# An antibody against an acidic, partly aromatic site on a Virgibacillus protein

The site on this cytosolic protein from Virgibacillus poses a problem of mixed chemistry. Its helices and loops present aromatic rings and aliphatic side chains interspersed with glutamates, so a binder has to cover nonpolar surface while accommodating nearby negative charge.

Target sequence: MKTMYDIQQFLRKYGTFIYTGNRLGDLQMMELEINELYELGFIENKTYMEAKMILKKEITSTLKQKKGSH

Starting antibody Fv: VH: QVQLVQSGAEVKKPGASVKVSCKASGYTFTPSIMSWVRQAPGQGIEWMGWINLVLESTNYAQKVQGRVTMTTDRSTSTAYMDLRSLRSDDTAVYYCARLDLQRSVSSSTLSSKMVWGQGTTVTVSS VL: DVVMTQSPLSLPVTLGQPASISCRSSQSLVNHVGKNSLNWFQQRPGQSPRRLIYKASIRDSGVPDRFSGSGSGTDFTLKISRVEAEDVGFYYCMQYVDDPYTFGGGTKVEIK

Modelled complex:
Amino acid sequence: MKTMYDIQQFLRKYGTFIYTGNRLGDLQMMELEINELYELGFIENKTYMEAKMILKKEITSTLKQKKGSH
Amino acid sequence: QVQLVQSGAEVKKPGASVKVSCKASGYTFTPSIMSWVRQAPGQGIEWMGWINLVLESTNYAQKVQGRVTMTTDRSTSTAYMDLRSLRSDDTAVYYCARLDLQRSVSSSTLSSKMVWGQGTTVTVSS
Amino acid sequence: DVVMTQSPLSLPVTLGQPASISCRSSQSLVNHVGKNSLNWFQQRPGQSPRRLIYKASIRDSGVPDRFSGSGSGTDFTLKISRVEAEDVGFYYCMQYVDDPYTFGGGTKVEIK
């Protein structure tokens, strides 16, 4: 798991479709879903850590973009 | 309602291979992980690995890495565990266990359900 | 590998009395989200294993409420509040925090 696309494809295969029109909200819902799947044993440790790193980077980047726009 | 039915007992000589099947019956549209474990006679349980039945990605225990292949055939709802270069210490009952994702209809809560096959006895003897 | 140590190895119990099984791990089972990655399984004589507890304390569906799991980090306990005849068999803890996933050596529960 290396990209946001990989995370989105993974979640779609588990029946998760996140389209709220709010990028930050969508990213945070993806993080919650990834956490729940991991706790239940559907994601191994290495894959979970890769997904969390990608999501954290994207959330941080999205927050910086919101602060810089009017 | 999901049941896992495994292939029958096998007697093998050292150096041979065995392929154990694990067929799911009943309702099968849930995302799932298939684990394989074994239990030597009079011994505890040893984890061999798992296959993600959605992604077909695998994770093998180091002890069997290089000798094991786990696969799935979606058209028949059947998972397979192929163990090669058999030795006498591979004699065991082999189990498949499936972890199914459960979604609540009335909430956003996820849970899981685990179902086990009946076991397949593999005997490796000269 | 994470070593899982169960005690006792054999547990004779009287019907209707409580039973307690200990499982200790060689390292913490706390995962990256702060939950304990510990399963308990029951294996009745001649049967496949059955999951009783996951995440150290969550009962699987269909498991009687006389079974409970507790503990955190490296020390875990399975309790049966009132042992019934159908509870005879082997009980195993299993960690799934680190590869390879490993089981305890098992505890044989029998009626004395």

All structures here, and all gains, losses and ties in binding, are computed rather than measured. Numbering is sequential along each chain and follows no antibody scheme. Antibody residues are marked heavy or light, and unmarked residues belong to the target. Each mutant is made from and compared with the parent sequence, meaning the best design up to that point.

## Light H32S

Given light H32S, the mutant is expected to fall short of the parent sequence in binding. Light His32, in CDR-L1, lies against Tyr38, Tyr48 and Met49, and its backbone hydrogen-bonds to Tyr38. Serine is probably too small to cover this patch, but it cannot be placed reliably in the model, so that explanation is tentative.

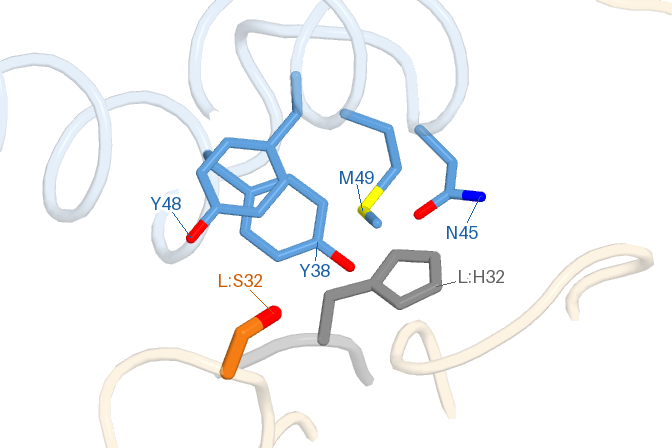
Light H32S near Tyr38, Asn45, Tyr48 and Met49, with the old side chain gray, the new one orange and target residues blue. Throughout, dashed lines are the polar contacts of just the one model drawn; a bond that most other predictions lack is treated as absent in the text.

## Light D99Y

What light D99Y does to predicted binding is improve it. Light Asp99, in CDR-L3, holds a negative charge close to Glu44, whereas the neutral tyrosine only grazes that residue. With so little new contact, the gain probably comes from relieving repulsion. The mutation joins the parent sequence.

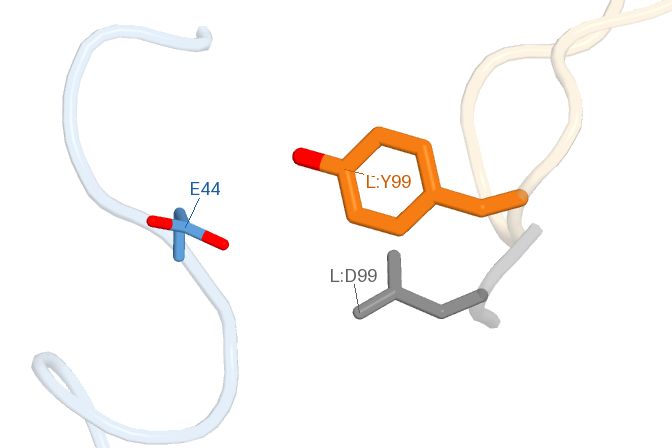
Light D99Y beside Glu44.

## Light H32L

Binding-wise, the light H32L mutant is predicted to be improved. Leucine keeps the backbone hydrogen bond to Tyr38 and meets the same residues as histidine does in this parent: Tyr38, Asn45, Tyr48 and Met49. A nonpolar side chain plausibly suits the rings and methionine better, offering bulk that serine lacks without burying polar atoms. Light Leu32 is carried forward.

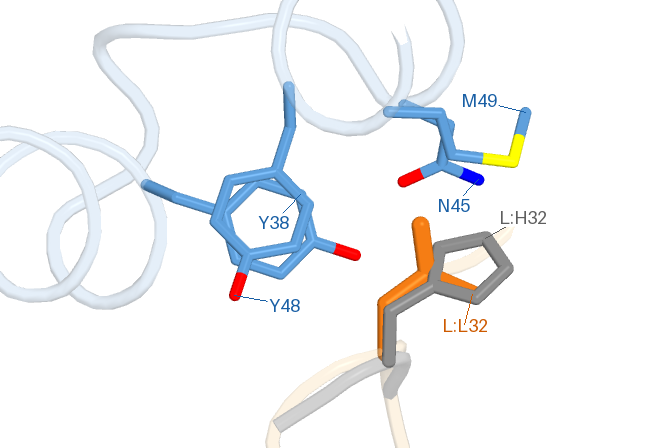
Light H32L among Tyr38, Asn45, Tyr48 and Met49.

## Heavy L101I

One would expect the heavy L101I mutant to bind far more weakly than the parent sequence. Both isomers at this CDR-H3 position contact Tyr14, Leu37 and Phe42, so the contacts do not explain the drop. Isoleucine branches closer to the backbone, which may spoil a close fit or strain the loop.

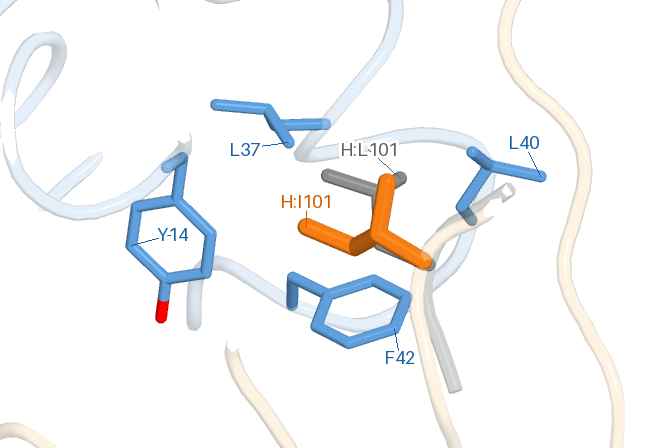
Heavy L101I with Tyr14, Leu37, Leu40 and Phe42.

## Heavy V54W

All told, the heavy V54W mutant is predicted to bind more weakly. Heavy Val54, in CDR-H2, rests against Lys13. Tryptophan keeps that contact and adds a hydrogen bond to the Lys13 backbone, so the loss is not evident from the contacts. The large ring may be awkward to accommodate here.

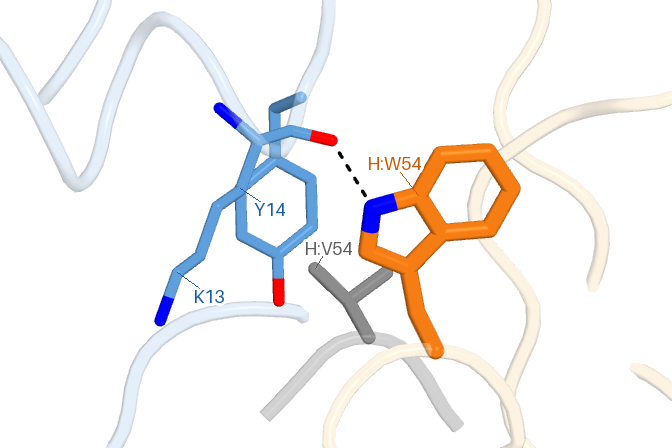
Heavy V54W next to Lys13 and Tyr14.

## Heavy I33T

Predicted affinity goes down with heavy I33T. Heavy Ile33, in CDR-H1, sits against Phe42, as does the threonine, and heavy Asn52 gains a hydrogen bond to the Phe42 backbone. That bond apparently does not compensate for putting a smaller, more polar side chain against the phenyl ring.

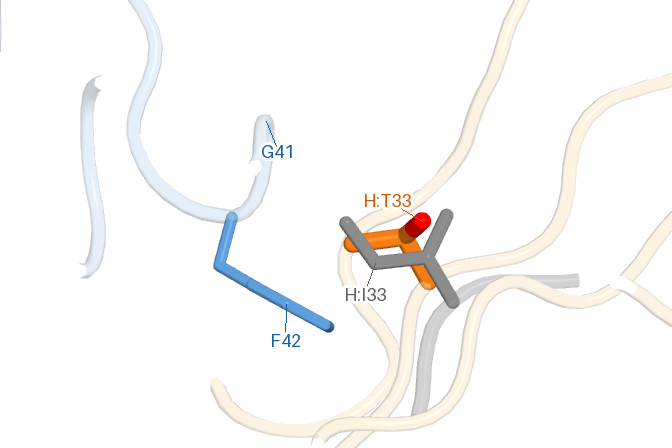
Heavy I33T near Gly41 and Phe42.

## Light L32P

Given light L32P, the mutant is expected to bind less well than the parent sequence. Proline still reaches Tyr38, Tyr48 and Met49, but loses the Asn45 contact and the backbone hydrogen bond to Tyr38. It has no amide hydrogen to donate and restricts the loop, either of which could cost that bond. Alongside serine and histidine, it suggests that this position needs both nonpolar reach and an ordinary backbone.

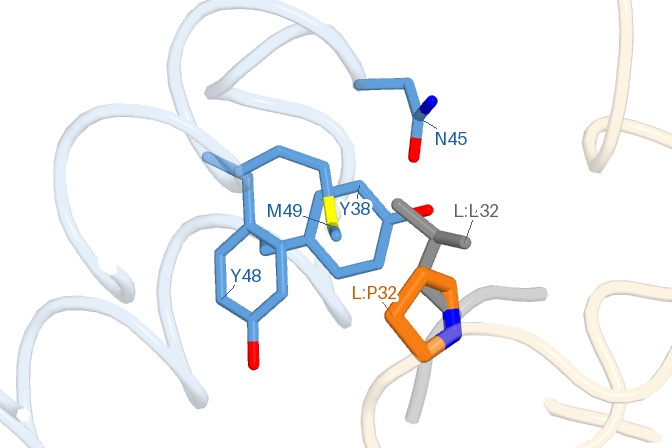
Light L32P with Tyr38, Asn45, Tyr48 and Met49.

## Heavy L110F

The modelled effect of heavy L110F is to reduce binding. Heavy Leu110, in CDR-H3, lies on Glu36 and Leu37. Phenylalanine retains these, extends to Glu33 and Leu40, and makes a backbone hydrogen bond to Glu36. The wider contact brings no benefit, perhaps because a bulky ring crowds an acidic stretch of helix.

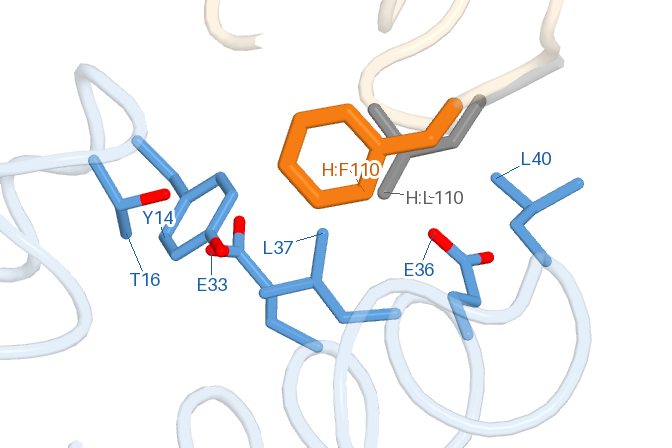
Heavy L110F with Tyr14, Thr16, Glu33, Glu36, Leu37 and Leu40.

## Heavy R103E

In predicted binding, the heavy R103E mutant is severely impaired. Heavy Arg103, in CDR-H3, forms a salt bridge with Glu33 and hydrogen-bonds to Thr16 and the Tyr14 backbone. Glutamate holds no lasting contact with the target. The reversal removes the hydrogen-bond donors and probably turns attraction to Glu33 into repulsion, although this mutant cannot separate those effects.

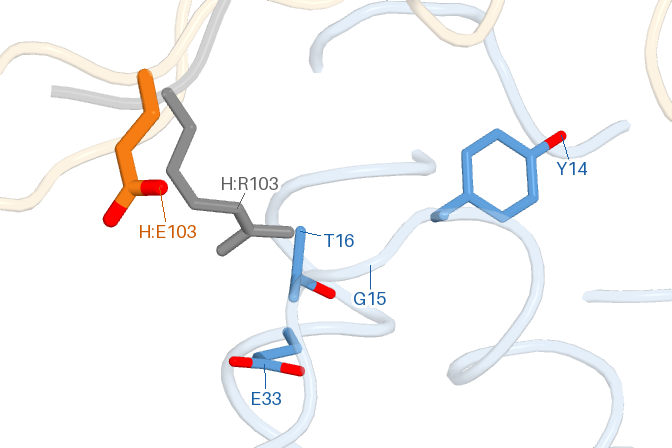
Heavy R103E near Tyr14, Gly15, Thr16 and Glu33.

## Heavy N52G

One would expect the heavy N52G mutant to bind much less tightly than the parent sequence. Heavy Asn52, in CDR-H2, hydrogen-bonds to Tyr14, while glycine makes no stable contact. Elsewhere, heavy Leu110 picks up Leu40 and light Tyr99 settles against Glu44. These gains seem small beside the lost bond and the flexibility that glycine may add to the loop.

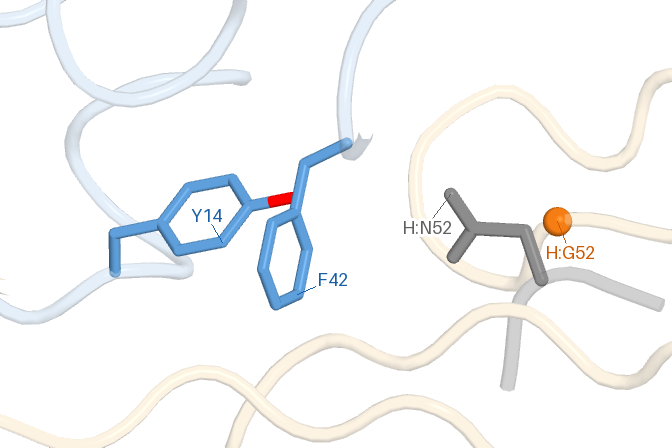
Heavy N52G with Tyr14 and Phe42.

## Heavy I33F

All told, the heavy I33F mutant binds far more weakly in the prediction. Phenylalanine still touches Phe42, but the surrounding interface changes. Heavy Asn52 loses its hydrogen bond to Tyr14 and heavy Leu110 leaves Leu37, while heavy Pro31 meets Lys13, heavy Leu99 meets Gly41 and light Tyr54 meets Leu40.

The larger ring probably pushes the partners out of register. With threonine also predicted to be weaker, the position appears to call for a medium-sized nonpolar side chain.

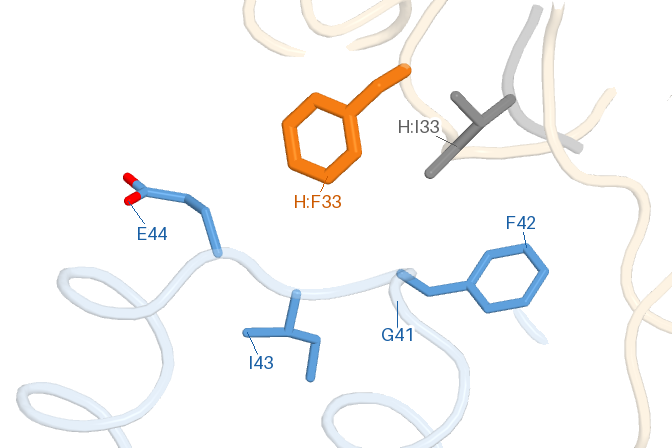
Heavy I33F beside Gly41, Phe42, Ile43 and Glu44.

## Heavy L110P

Predicted affinity stays about level with heavy L110P. Proline keeps the leucine's contact with Glu36 and trades Leu37 for Leu40. This position seems to tolerate a compact nonpolar residue more readily than an aromatic ring, and the parent sequence keeps heavy Leu110.

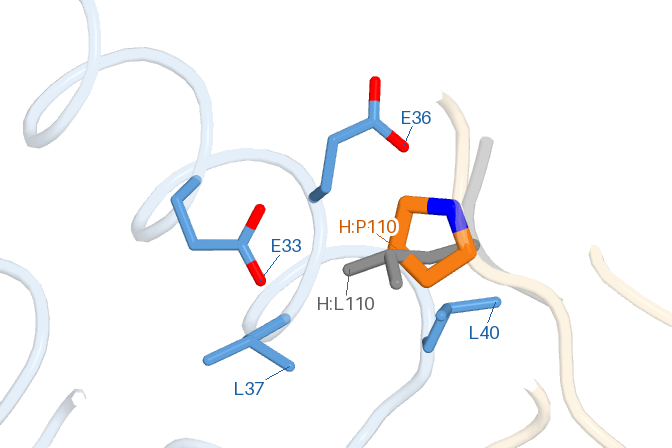
Heavy L110P with Glu33, Glu36, Leu37 and Leu40.

## Light K35Y

Given light K35Y, the mutant is expected to trail the parent sequence in binding. Light Lys35, in CDR-L1, lies against Glu39, and tyrosine does the same, so the contacts alone give no reason. The lysine's positive charge may help beside this glutamate even without a salt bridge.

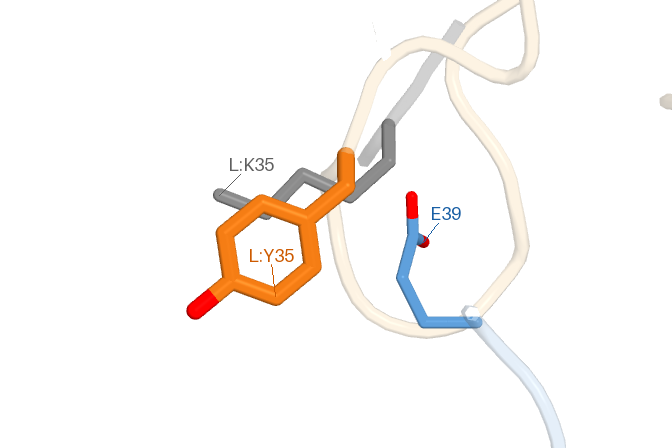
Light K35Y next to Glu39.

## Light K55H

What light K55H does to predicted binding is essentially nothing. Light Lys55, in CDR-L2, rests on Glu39 and forms a salt bridge with it; histidine instead hydrogen-bonds to the Glu39 backbone. Either the new bond compensates or the salt bridge contributes little, as is common for ion pairs exposed to water. The lysine stays.

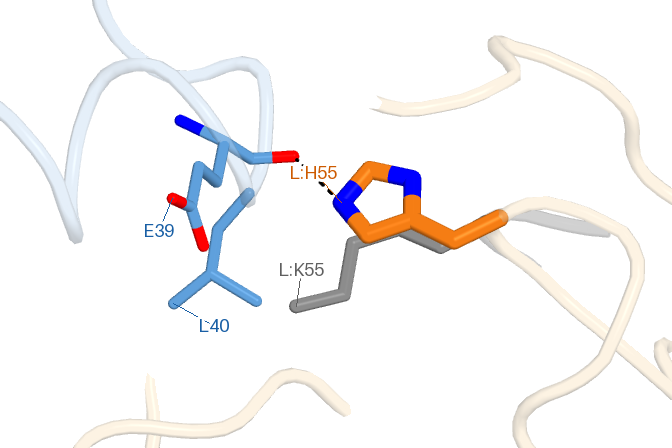
Light K55H near Glu39 and Leu40.

## Heavy S32A

Binding-wise, the heavy S32A mutant is predicted to be about unchanged. Serine and alanine at this CDR-H1 position both make only glancing contact with Phe42, so the hydroxyl seems to matter little. The mutation is not carried forward.

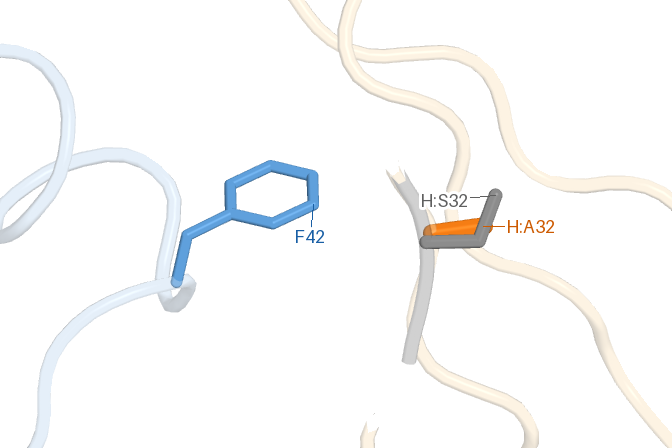
Heavy S32A beside Phe42.

## Light V33A

One would expect the light V33A mutant to bind more tightly than the parent sequence. Light Val33, in CDR-L1, contacts Tyr38, Glu39 and Tyr48. Alanine keeps only Tyr38, while light Tyr99 comes into fuller contact with Glu44. Removing the branched side chain may ease crowding and let the light chain seat better. The mutation enters the parent sequence.

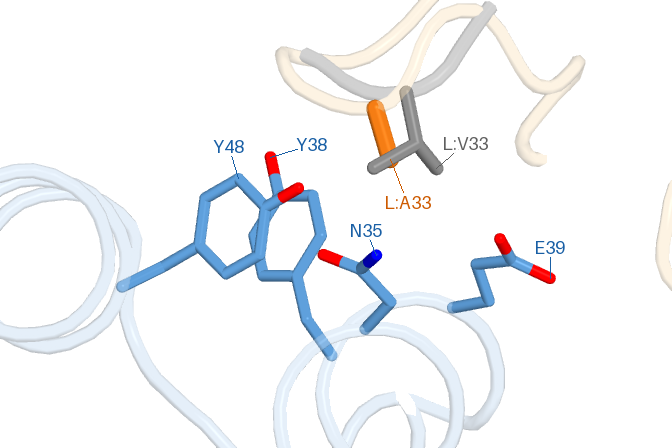
Light V33A with Asn35, Tyr38, Glu39 and Tyr48.

## Heavy S106T

All told, the heavy S106T mutant is predicted to bind much like the parent sequence. Neither residue at this CDR-H3 position keeps in touch with the target, which probably leaves the added methyl group nothing to act on. The serine remains.

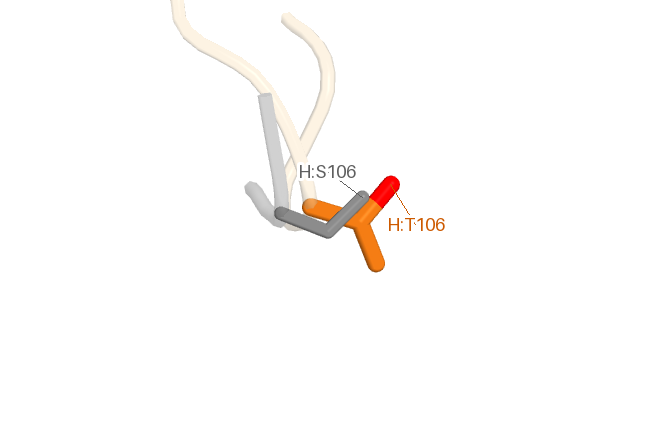
Heavy S106T, with no target residue close enough to be drawn.

## Light A33S

Predicted affinity is essentially flat with light A33S. Serine keeps the alanine's contact with Tyr38, adds Tyr48 and hydrogen-bonds to Glu39, and light Lys35 gains a salt bridge with Glu39. The cost of stripping water from these polar groups may cancel their benefit. Small size, shared by alanine and serine, seems to count for more than polarity, and the parent sequence keeps light Ala33.

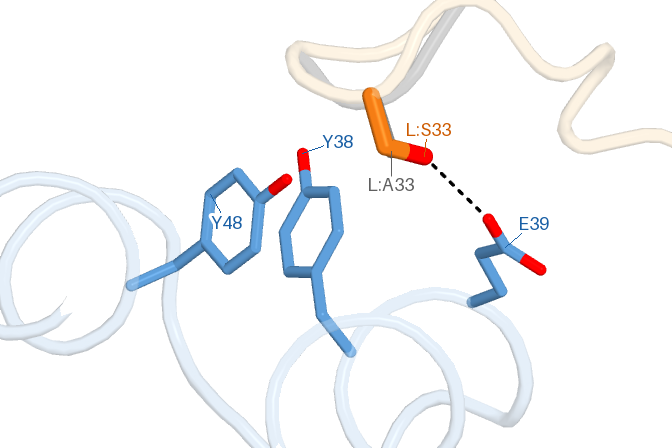
Light A33S with Tyr38, Glu39 and Tyr48.

## The resulting design

The best design carries light D99Y, H32L and V33A, with the heavy chain unchanged.

Final sequence: VH: QVQLVQSGAEVKKPGASVKVSCKASGYTFTPSIMSWVRQAPGQGIEWMGWINLVLESTNYAQKVQGRVTMTTDRSTSTAYMDLRSLRSDDTAVYYCARLDLQRSVSSSTLSSKMVWGQGTTVTVSS VL: DVVMTQSPLSLPVTLGQPASISCRSSQSLVNLAGKNSLNWFQQRPGQSPRRLIYKASIRDSGVPDRFSGSGSGTDFTLKISRVEAEDVGFYYCMQYVDYPYTFGGGTKVEIK

It is predicted to bind far better than the starting antibody, although confidence in the modelled interface is only moderate. In this model, light Tyr99 both lies against Glu44 and hydrogen-bonds to it.

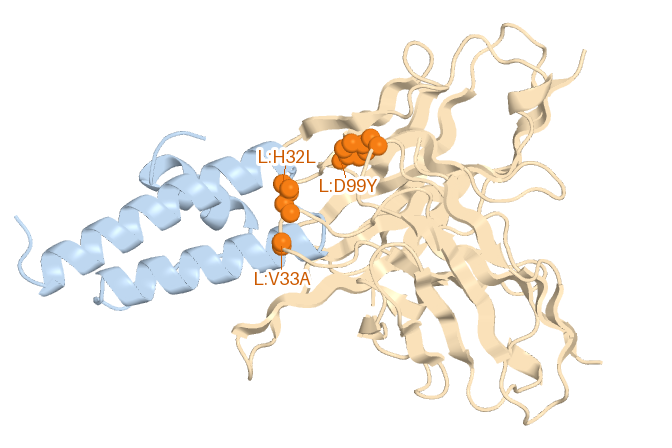
The whole final complex, with the target pale blue, the antibody pale orange and the side chains that differ from the start as orange spheres.

## What this target wants from a binder

The predictions favor closely fitted aliphatic side chains on the target's nonpolar patches. These are leucine at heavy 101 against Tyr14, Leu37 and Phe42, isoleucine at heavy 33 against Phe42, and leucine at light 32 against Tyr38, Tyr48 and Met49, with its backbone hydrogen bond intact. They also favor keeping heavy Asn52 bonded to Tyr14, and heavy Arg103 engaged with Thr16 and Glu33.

Around the other glutamates, the predictions prefer neutral tyrosine to aspartate at light 99 beside Glu44, and lysine to tyrosine at light 35 beside Glu39. Light 33 does best small, as alanine or serine. There is some latitude at heavy 110 for proline, light 55 for histidine, heavy 32 for alanine and heavy 106 for threonine.

The changes they disfavor are acidic residues facing Glu33 or Glu44, large aromatics at heavy 33, 54 and 110, serine or proline at light 32, threonine at heavy 33, glycine at heavy 52 and isoleucine at heavy 101. At this site, fit and compatible charge appear to guide predicted binding better than added contact does.